The starting design was a 71-residue minibinder that laid two helices across the strands and neighbouring loops of its target, a plasmid stabilization protein from Gammaproteobacteria. All structures and binding effects described here were computed, not measured.

Target sequence: MSTVQYSRTAIKGIQKLPANIADQFRTAFQEIADNRGNWNVKKLAGREGYRLRIGGYRGIYKIEGEQVMVLVLDVGPHGGIYK

Starting binder sequence: PGLDENGIPIETKAEDTRDSREERAILRRFRASLRRALRRAGGAERREILEDIEAITDAIERYNDELEELQ

Computed backbone of the complex, before any changes:
């Protein structure tokens, strides 16, 4: 059984996302942790980091053993959200 | 554990500070690796790396803000 953990910063980020996008990120990270699904992910240049894109939003995560650790959501130009 | 002036457990605040510093360090390491890769990249790959660096820089600033609030 694989798990997904969210950093404190990631929890704040997901709360700012539109509800449908937030649900897609939650589903995507769980499927990534279970080694299933076909999400728009890319290993960052370097050793351990990954980026997941859904719509105009991005998440940065790493994998530690069987756990996905989500570091930040909703990053990049404009953060994907206009106020 | 004791509580601070806002009712937050002091040990939890110290744990949050340690976690946030470690996570920021991880992001800084990712950014350094991306900057090195940028020197070898061209075309579409270069644009993707620049976008990732911008996203990670934004993330680091969020951790900077959080760490200032915890002090």
């Amino acid at each position: 059984m694989s798990t997904v953990q969210y950093s404190r910063t990631a929890i704040k980020g997901i709360q700012k996302l539109p509800a449908n996008i937030a649900d897609q990120f939650r589903t995507a990270f769980q499927e990534i942790a279970d080694n299933r699904g076909n999400w728009n992910v890319k290993k960052l240049a370097g050793r351990e980091g990954y980026r997941l894109r859904i719509g105009g939003y991005r998440g940065i995560y790493k994998i530690e053993g069987e756990q996905v650790m989500v570091l930040v959501l909703d990053v990049g130009p404009h953060g994907g959200i206009y106020k | 554990p004791g509580l601070d002036e806002n009712g937050i457990p002091i040990e939890t605040k110290a744990e949050d500070t340690r976690d946030s510093r470690e996570e920021r360090a991880i992001l800084r390491r990712f950014r350094a690796s991306l900057r090195r890769a940028l020197r070898r990249a061209g075309g579409a790959e270069r644009r993707e790396i620049l976008e990732d660096i911008e996203a990670i820089t934004d993330a680091i600033e969020r951790y900077n803000d959080e760490l200032e609030e915890l002090q």

On the binder's first helix, F30 rested among target L44, E48, G49, I60 and L71, flanked by L27 and L34. On the second, I56 and A59 covered target I60 and V72, while Y63 hydrogen-bonded to target S7 and the backbone of L71. Around this largely nonpolar centre, binder D16 and E66 formed salt bridges with target R8, binder E48 with target K42, and binder E51 with target R58.

## Step 1: positions 33, 55 and 66

S33->R/A55->E/E66->Y scored far below the starting design. Binder E66 had paired with target R8 and hydrogen-bonded to T9, whereas S33 and A55 had only grazed the target. Tyrosine cannot replace a salt bridge, which may have mattered, but the variant could not be placed reliably.

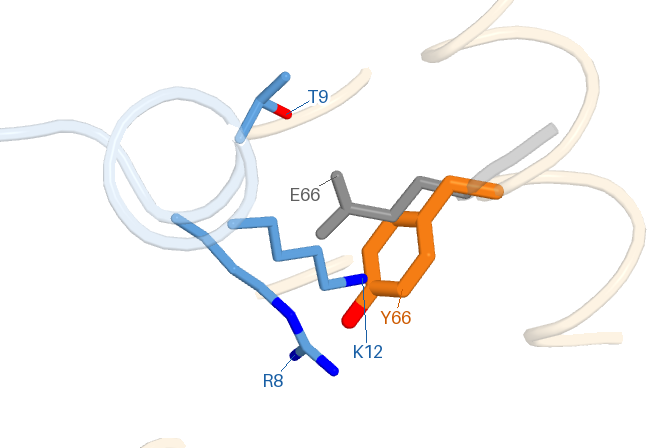
E66->Y near target R8, T9 and K12, overlaid on the earlier pose, with the old side chain gray, the new one orange and target residues blue. Throughout, dashed lines are the polar contacts of just the one model drawn; the discussion ignores those that don't recur across predictions.

## Step 2: positions 30, 51 and 66

F30->R/E51->D/E66->I was predicted to bind worse than the start. The binder adopted a different pose, with R30 against target V75, D51 paired with target K12 and I66 against target R47. Putting a charge where an aromatic ring had covered nonpolar side chains plausibly disfavoured the original arrangement, although the former salt bridges of binder E51 and E66 were lost too.

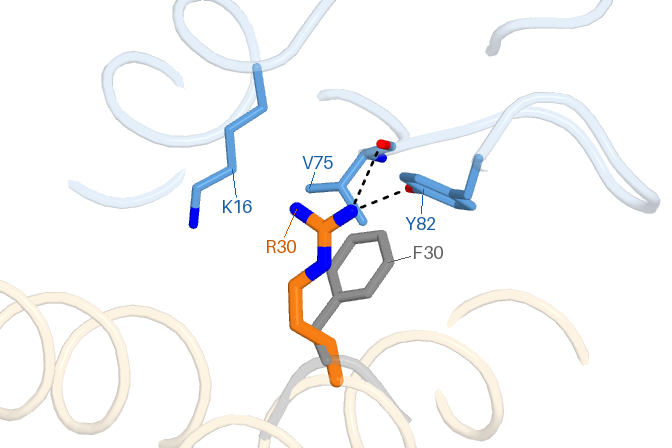
F30->R with target K16, V75 and Y82, the old binder overlaid on the new pose.

## Step 3: positions 55 and 59

A55->E/A59->S ranked far lower than the start. The methyl group of binder A59 had sat against target V72, and A55 had lain at the edge of target R58. A hydroxyl may suit the valine surface poorly, but without a dependable model the two mutations could not be told apart.

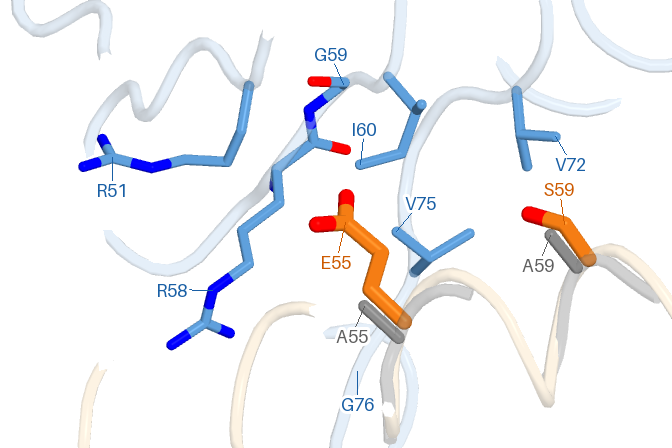
A55->E/A59->S on the earlier pose, with target R51, R58, G59, I60, V72, V75 and G76.

## Step 4: positions 34, 56 and 63

L34->I/I56->Y/Y63->L was predicted to be strongly deleterious, and no clear binding mode emerged. Binder L34 had covered target L44 and A45, and I56 had met target I60. Tyrosine may have been too bulky at position 56, while leucine at 63 lacked the hydroxyl needed to bond with target S7 and the L71 backbone.

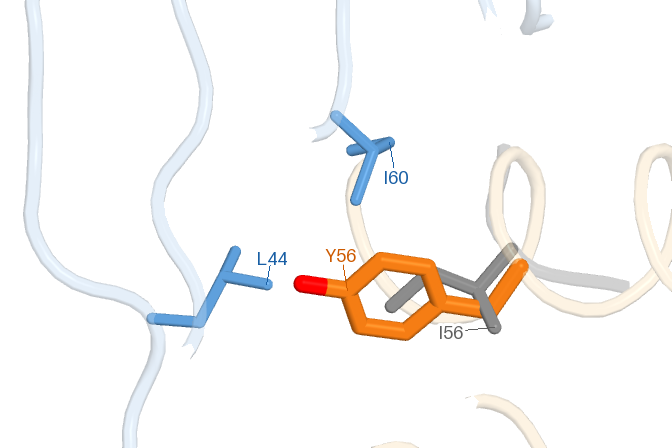
I56->Y on the earlier pose, beside target L44 and I60.

## Step 5: positions 26, 66 and 70

The variant I26->M/E66->A/L70->E scored far below the start. Its placement was uncertain, leaving only the old contacts as a guide. Binder I26 and L70 had been marginal to the interface, so the loss of E66's polar links to target R8 and T9 was the simplest, though unproven, explanation.

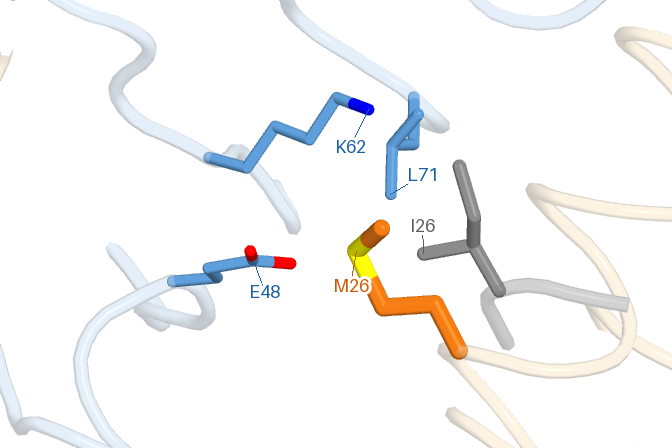
I26->M with target E48, K62 and L71.

## Step 6: positions 16, 37 and 59

With D16->S/A37->I/A59->L, predicted binding was much worse, and the model gave no trustworthy complex. Serine removed the charge that had paired with target R8. The other mutations enlarged binder alanines facing target A45 and V72, which could have held the helices away from the surface.

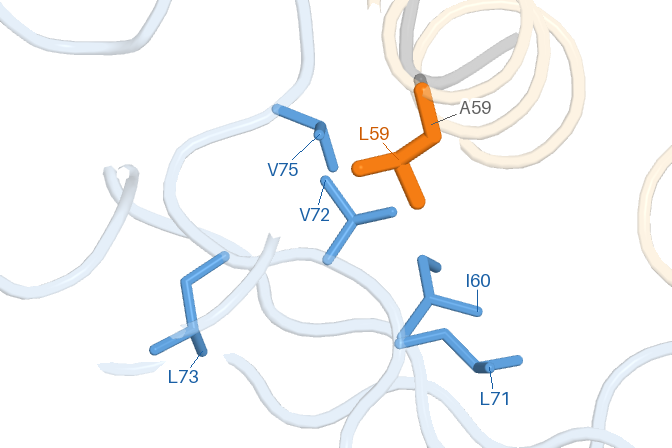
A59->L on the earlier pose, among target I60, L71, V72, L73 and V75.

## Step 7: positions 33, 51 and 59

S33->L/E51->Q/A59->L ranked far lower than the start, with no settled pose. Glutamine could not keep binder E51's salt bridge to target R58, and leucine at 33 added bulk near target A45 and G46. The recurrence of A59->L suggested limited room over target V72, without isolating that effect.

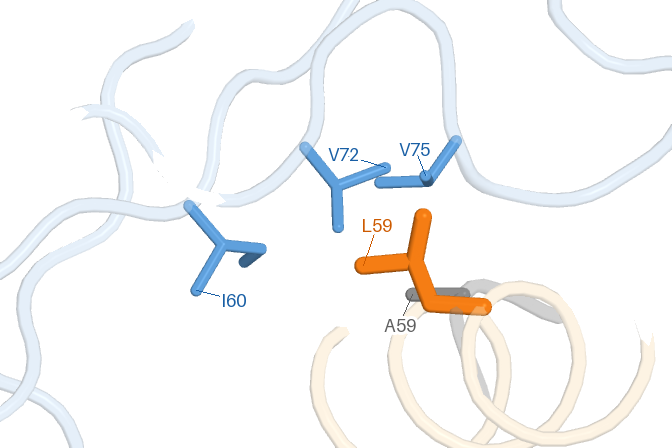
A59->L on the earlier pose, facing target I60, V72 and V75.

## Step 8: positions 33, 55 and 63

S33->E/A55->E/Y63->F was predicted to be highly deleterious. Phenylalanine kept the ring of binder Y63 but gave up its hydrogen-bonding hydroxyl, hinting that a ring alone was insufficient beside target S7. However, two acids arrived with it, and the resulting contacts could not be established.

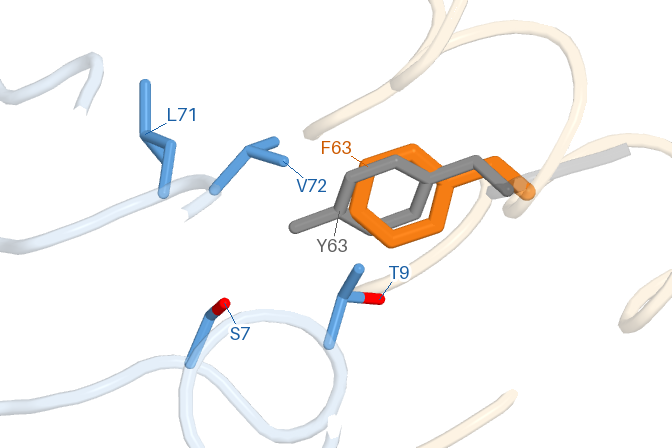
Y63->F on the earlier pose, with target S7, T9, L71 and V72.

## Step 9: positions 33, 55 and 63 revisited

S33->E/A55->E/Y63->L scored far below the starting design, which remained the running best. This variant also lacked a reliable pose. Leucine, like phenylalanine, offered no hydrogen bond to target S7, but the shared glutamates could equally have explained both results.

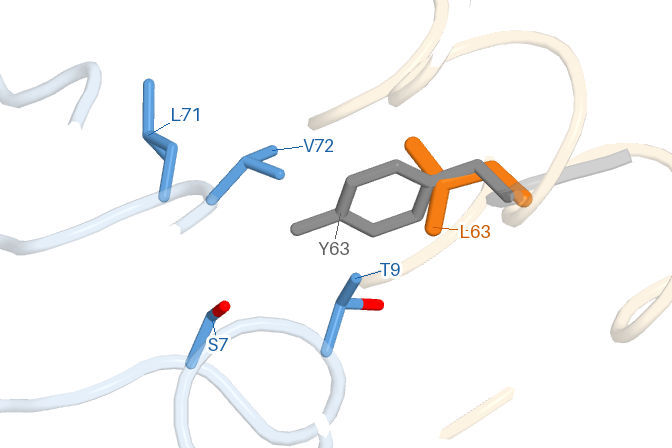
Y63->L on the earlier pose, with target S7, T9, L71 and V72.

## Step 10: positions 8, 11 and 55

I8->L/E11->Q/A55->E was predicted to bind better than the start and became the running best. Where alanine had merely brushed target R58, binder E55 formed a salt bridge with target R53, made a backbone hydrogen bond with R58, lay against P77 and Y82, and hydrogen-bonded to Y82. Glutamate's reach and charge seemed well suited to this arginine-rich patch. In the binder's loop, L8 gained contact with target R8 and I11, while Q11, like its predecessor, made no steady contact.

The pose also shifted. Binder D52 paired with target K42, binder D58 replaced E51 as a partner of target R58, and binder I56 took over from F30 on target L44. No single mutation could be credited, but A55->E had appeared in four much poorer variants, so its presence here showed how companions can obscure a mutation's potential.

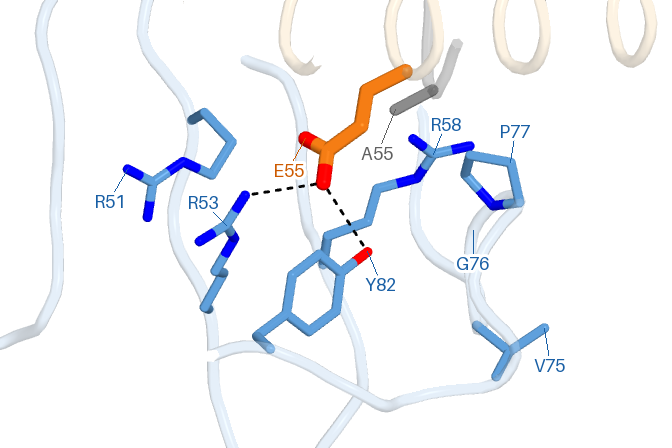
A55->E among target R51, R53, R58, V75, G76, P77 and Y82.

## Step 11: positions 16 and 48

D16->Q/E48->D ranked higher than the running best, and both mutations were carried forward. Binder Q16 still lay against target R8 but had no salt bridge, and the shorter D48 scarcely reached target K42. Meanwhile binder Q11 gained a hydrogen bond to target R8. The contacts did not fully explain the gain, although exposed salt bridges often contribute little because water competes for the charges.

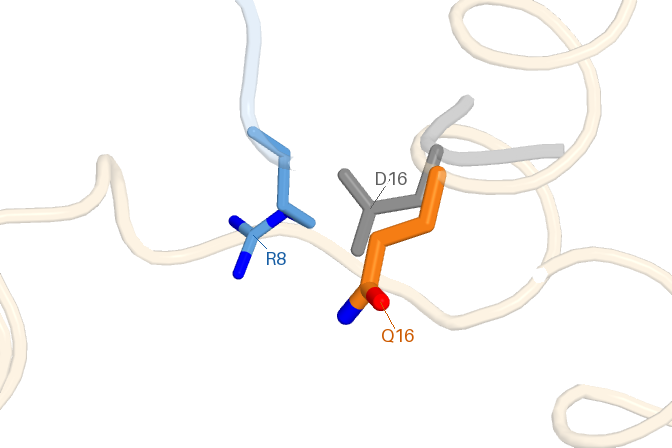
D16->Q beside target R8.

## Step 12: positions 8 and 16

L8->E/Q16->E scored far below the new running best and yielded no convincing complex. Acids near target R8 might look complementary, but binder L8 had supplied a nonpolar surface for target I11 and the stem of R8. Since position 16 had accommodated an acid earlier, losing the leucine was the likelier cause.

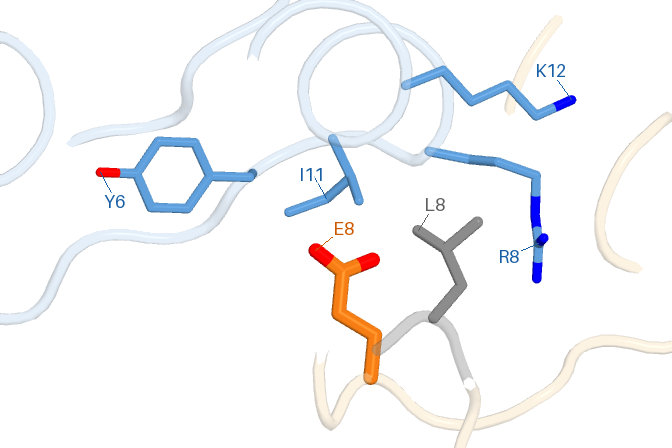
L8->E on the earlier pose, with target Y6, R8, I11 and K12.

## Step 13: positions 6, 29 and 59

N6->K/R29->Q/A59->W was predicted to bind much worse. Binder K6 remained peripheral, and Q29 removed a positive charge from beside target K62. W59 spread across target T9, V72, L73 and D74, and the pose shifted. Some contacts were gained, including binder F30 with target L44, but binder Q11 and Q16 let go of target R8, and L27 left target L71. The large ring may have won local contact at the expense of the overall fit.

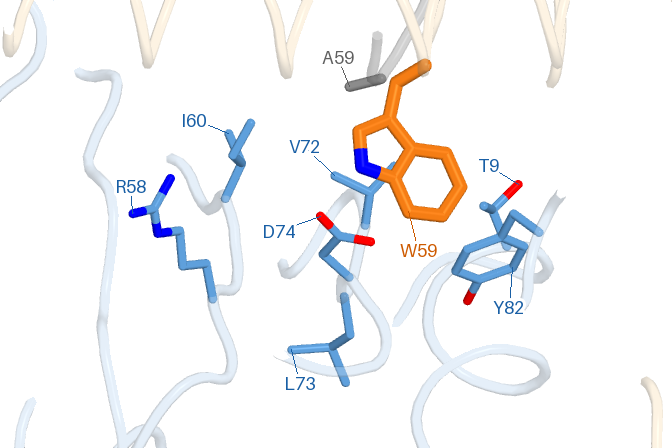
A59->W among target T9, R58, I60, V72, L73, D74 and Y82.

## Step 14: positions 34 and 52

L34->Q/D52->F was predicted to be roughly neutral and was not kept. Binder Q34 stayed against target L44 and A45 and added a hydrogen bond to the A45 backbone. F52 gave up the salt bridge to target K42 and leaned on K42, L44 and R51. Elsewhere, binder D48 and E51 gained salt bridges, while S33 lost its packing and E55 its hydrogen bond to target Y82. Gains and losses apparently cancelled.

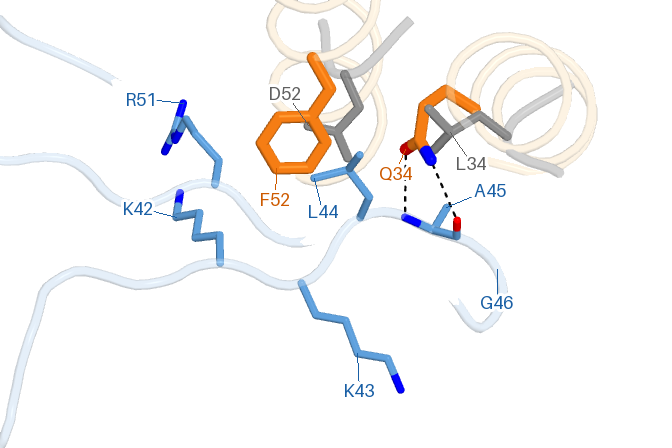
L34->Q/D52->F with target K42, K43, L44, A45, G46 and R51.

## Step 15: positions 30 and 56

F30->Y/I56->L ranked far lower than the running best. Binder Y30 reached target L44 but lost I60 and L71, while L56 kept target I60 and lost L44. Binder S33 and L34 also lost contacts along the adjacent target loop, though D52 gained a salt bridge to target R51. The centre seemed sensitive even to an added hydroxyl, a moved branch, or the two together.

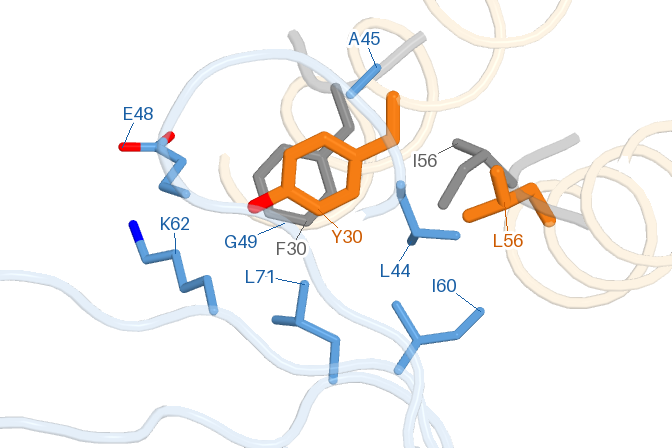
F30->Y/I56->L with target L44, A45, E48, G49, I60, K62 and L71.

## Step 16: positions 23, 62 and 66

For E23->L/R62->K/E66->I, the predicted effect was strongly deleterious, and the binder's position was unresolved. In the running best, binder E23 lay on target M69 and L71, R62 paired with target D74, and E66 with target K12. Isoleucine removed the last pairing, and lysine may have reproduced arginine's geometry poorly, but the contributions were inseparable.

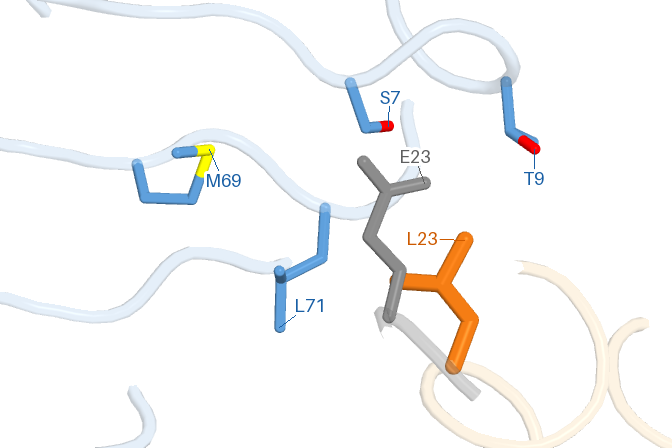
E23->L near target S7, T9, M69 and L71.

## Step 17: positions 8 and 59

L8->E/A59->I scored far below the running best, with no credible pose. It put a charge where binder L8 had met target R8 and I11, and a branched side chain where A59 had fitted against target V72. Either could have been responsible, as both echoed earlier unfavourable combinations.

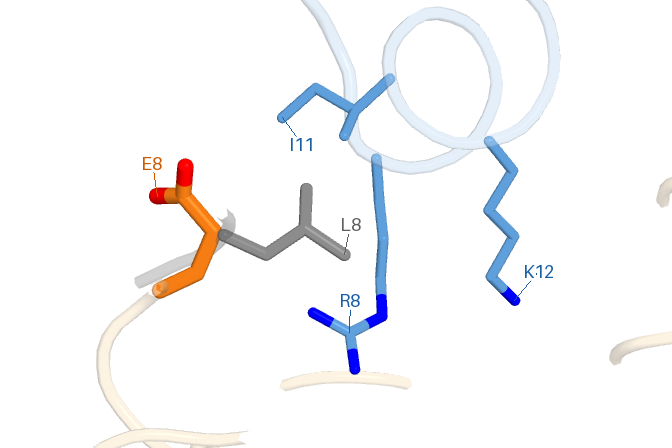
L8->E with target R8, I11 and K12.

## The resulting design and the target's preferences

The overall best was the design from step 11, which carried I8->L/E11->Q/D16->Q/E48->D/A55->E. It ranked far higher than the start, and its interface was modelled with confidence.

Final binder sequence: PGLDENGLPIQTKAEQTRDSREERAILRRFRASLRRALRRAGGAERRDILEDIEEITDAIERYNDELEELQ

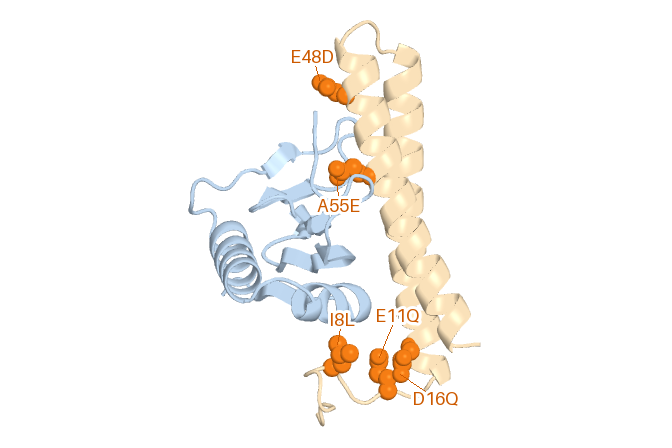
The whole final complex, with the target pale blue, the binder pale orange and side chains that differ from the start as orange spheres.

The predictions favoured a closely fitted nonpolar centre over target L44, I60, L71 and V72, supplied by phenylalanine at binder position 30, isoleucine at 56 and a small alanine at 59. Beside it, they favoured a tyrosine at 63 that could hydrogen-bond to target S7 and the L71 backbone. Target R8 and I11 were met by a leucine at binder position 8, with neutral glutamines at 11 and 16 also engaging R8.

Around the rim, the favoured design matched charges: binder E55 with target R53 and R58, D58 with target R58, R62 with target D74, and E66 with target K12. The salt bridges from binder positions 16, 48 and 52 appeared dispensable, and position 34 accepted glutamine alongside D52->F.

The predictions argued against enlarging binder A59 or making it polar, adding polarity at F30, reshaping I56, placing an acid at position 8, and removing the hydroxyl of Y63 or the charge of E66. Because every step combined mutations, these preferences remained inferences from groups of changes.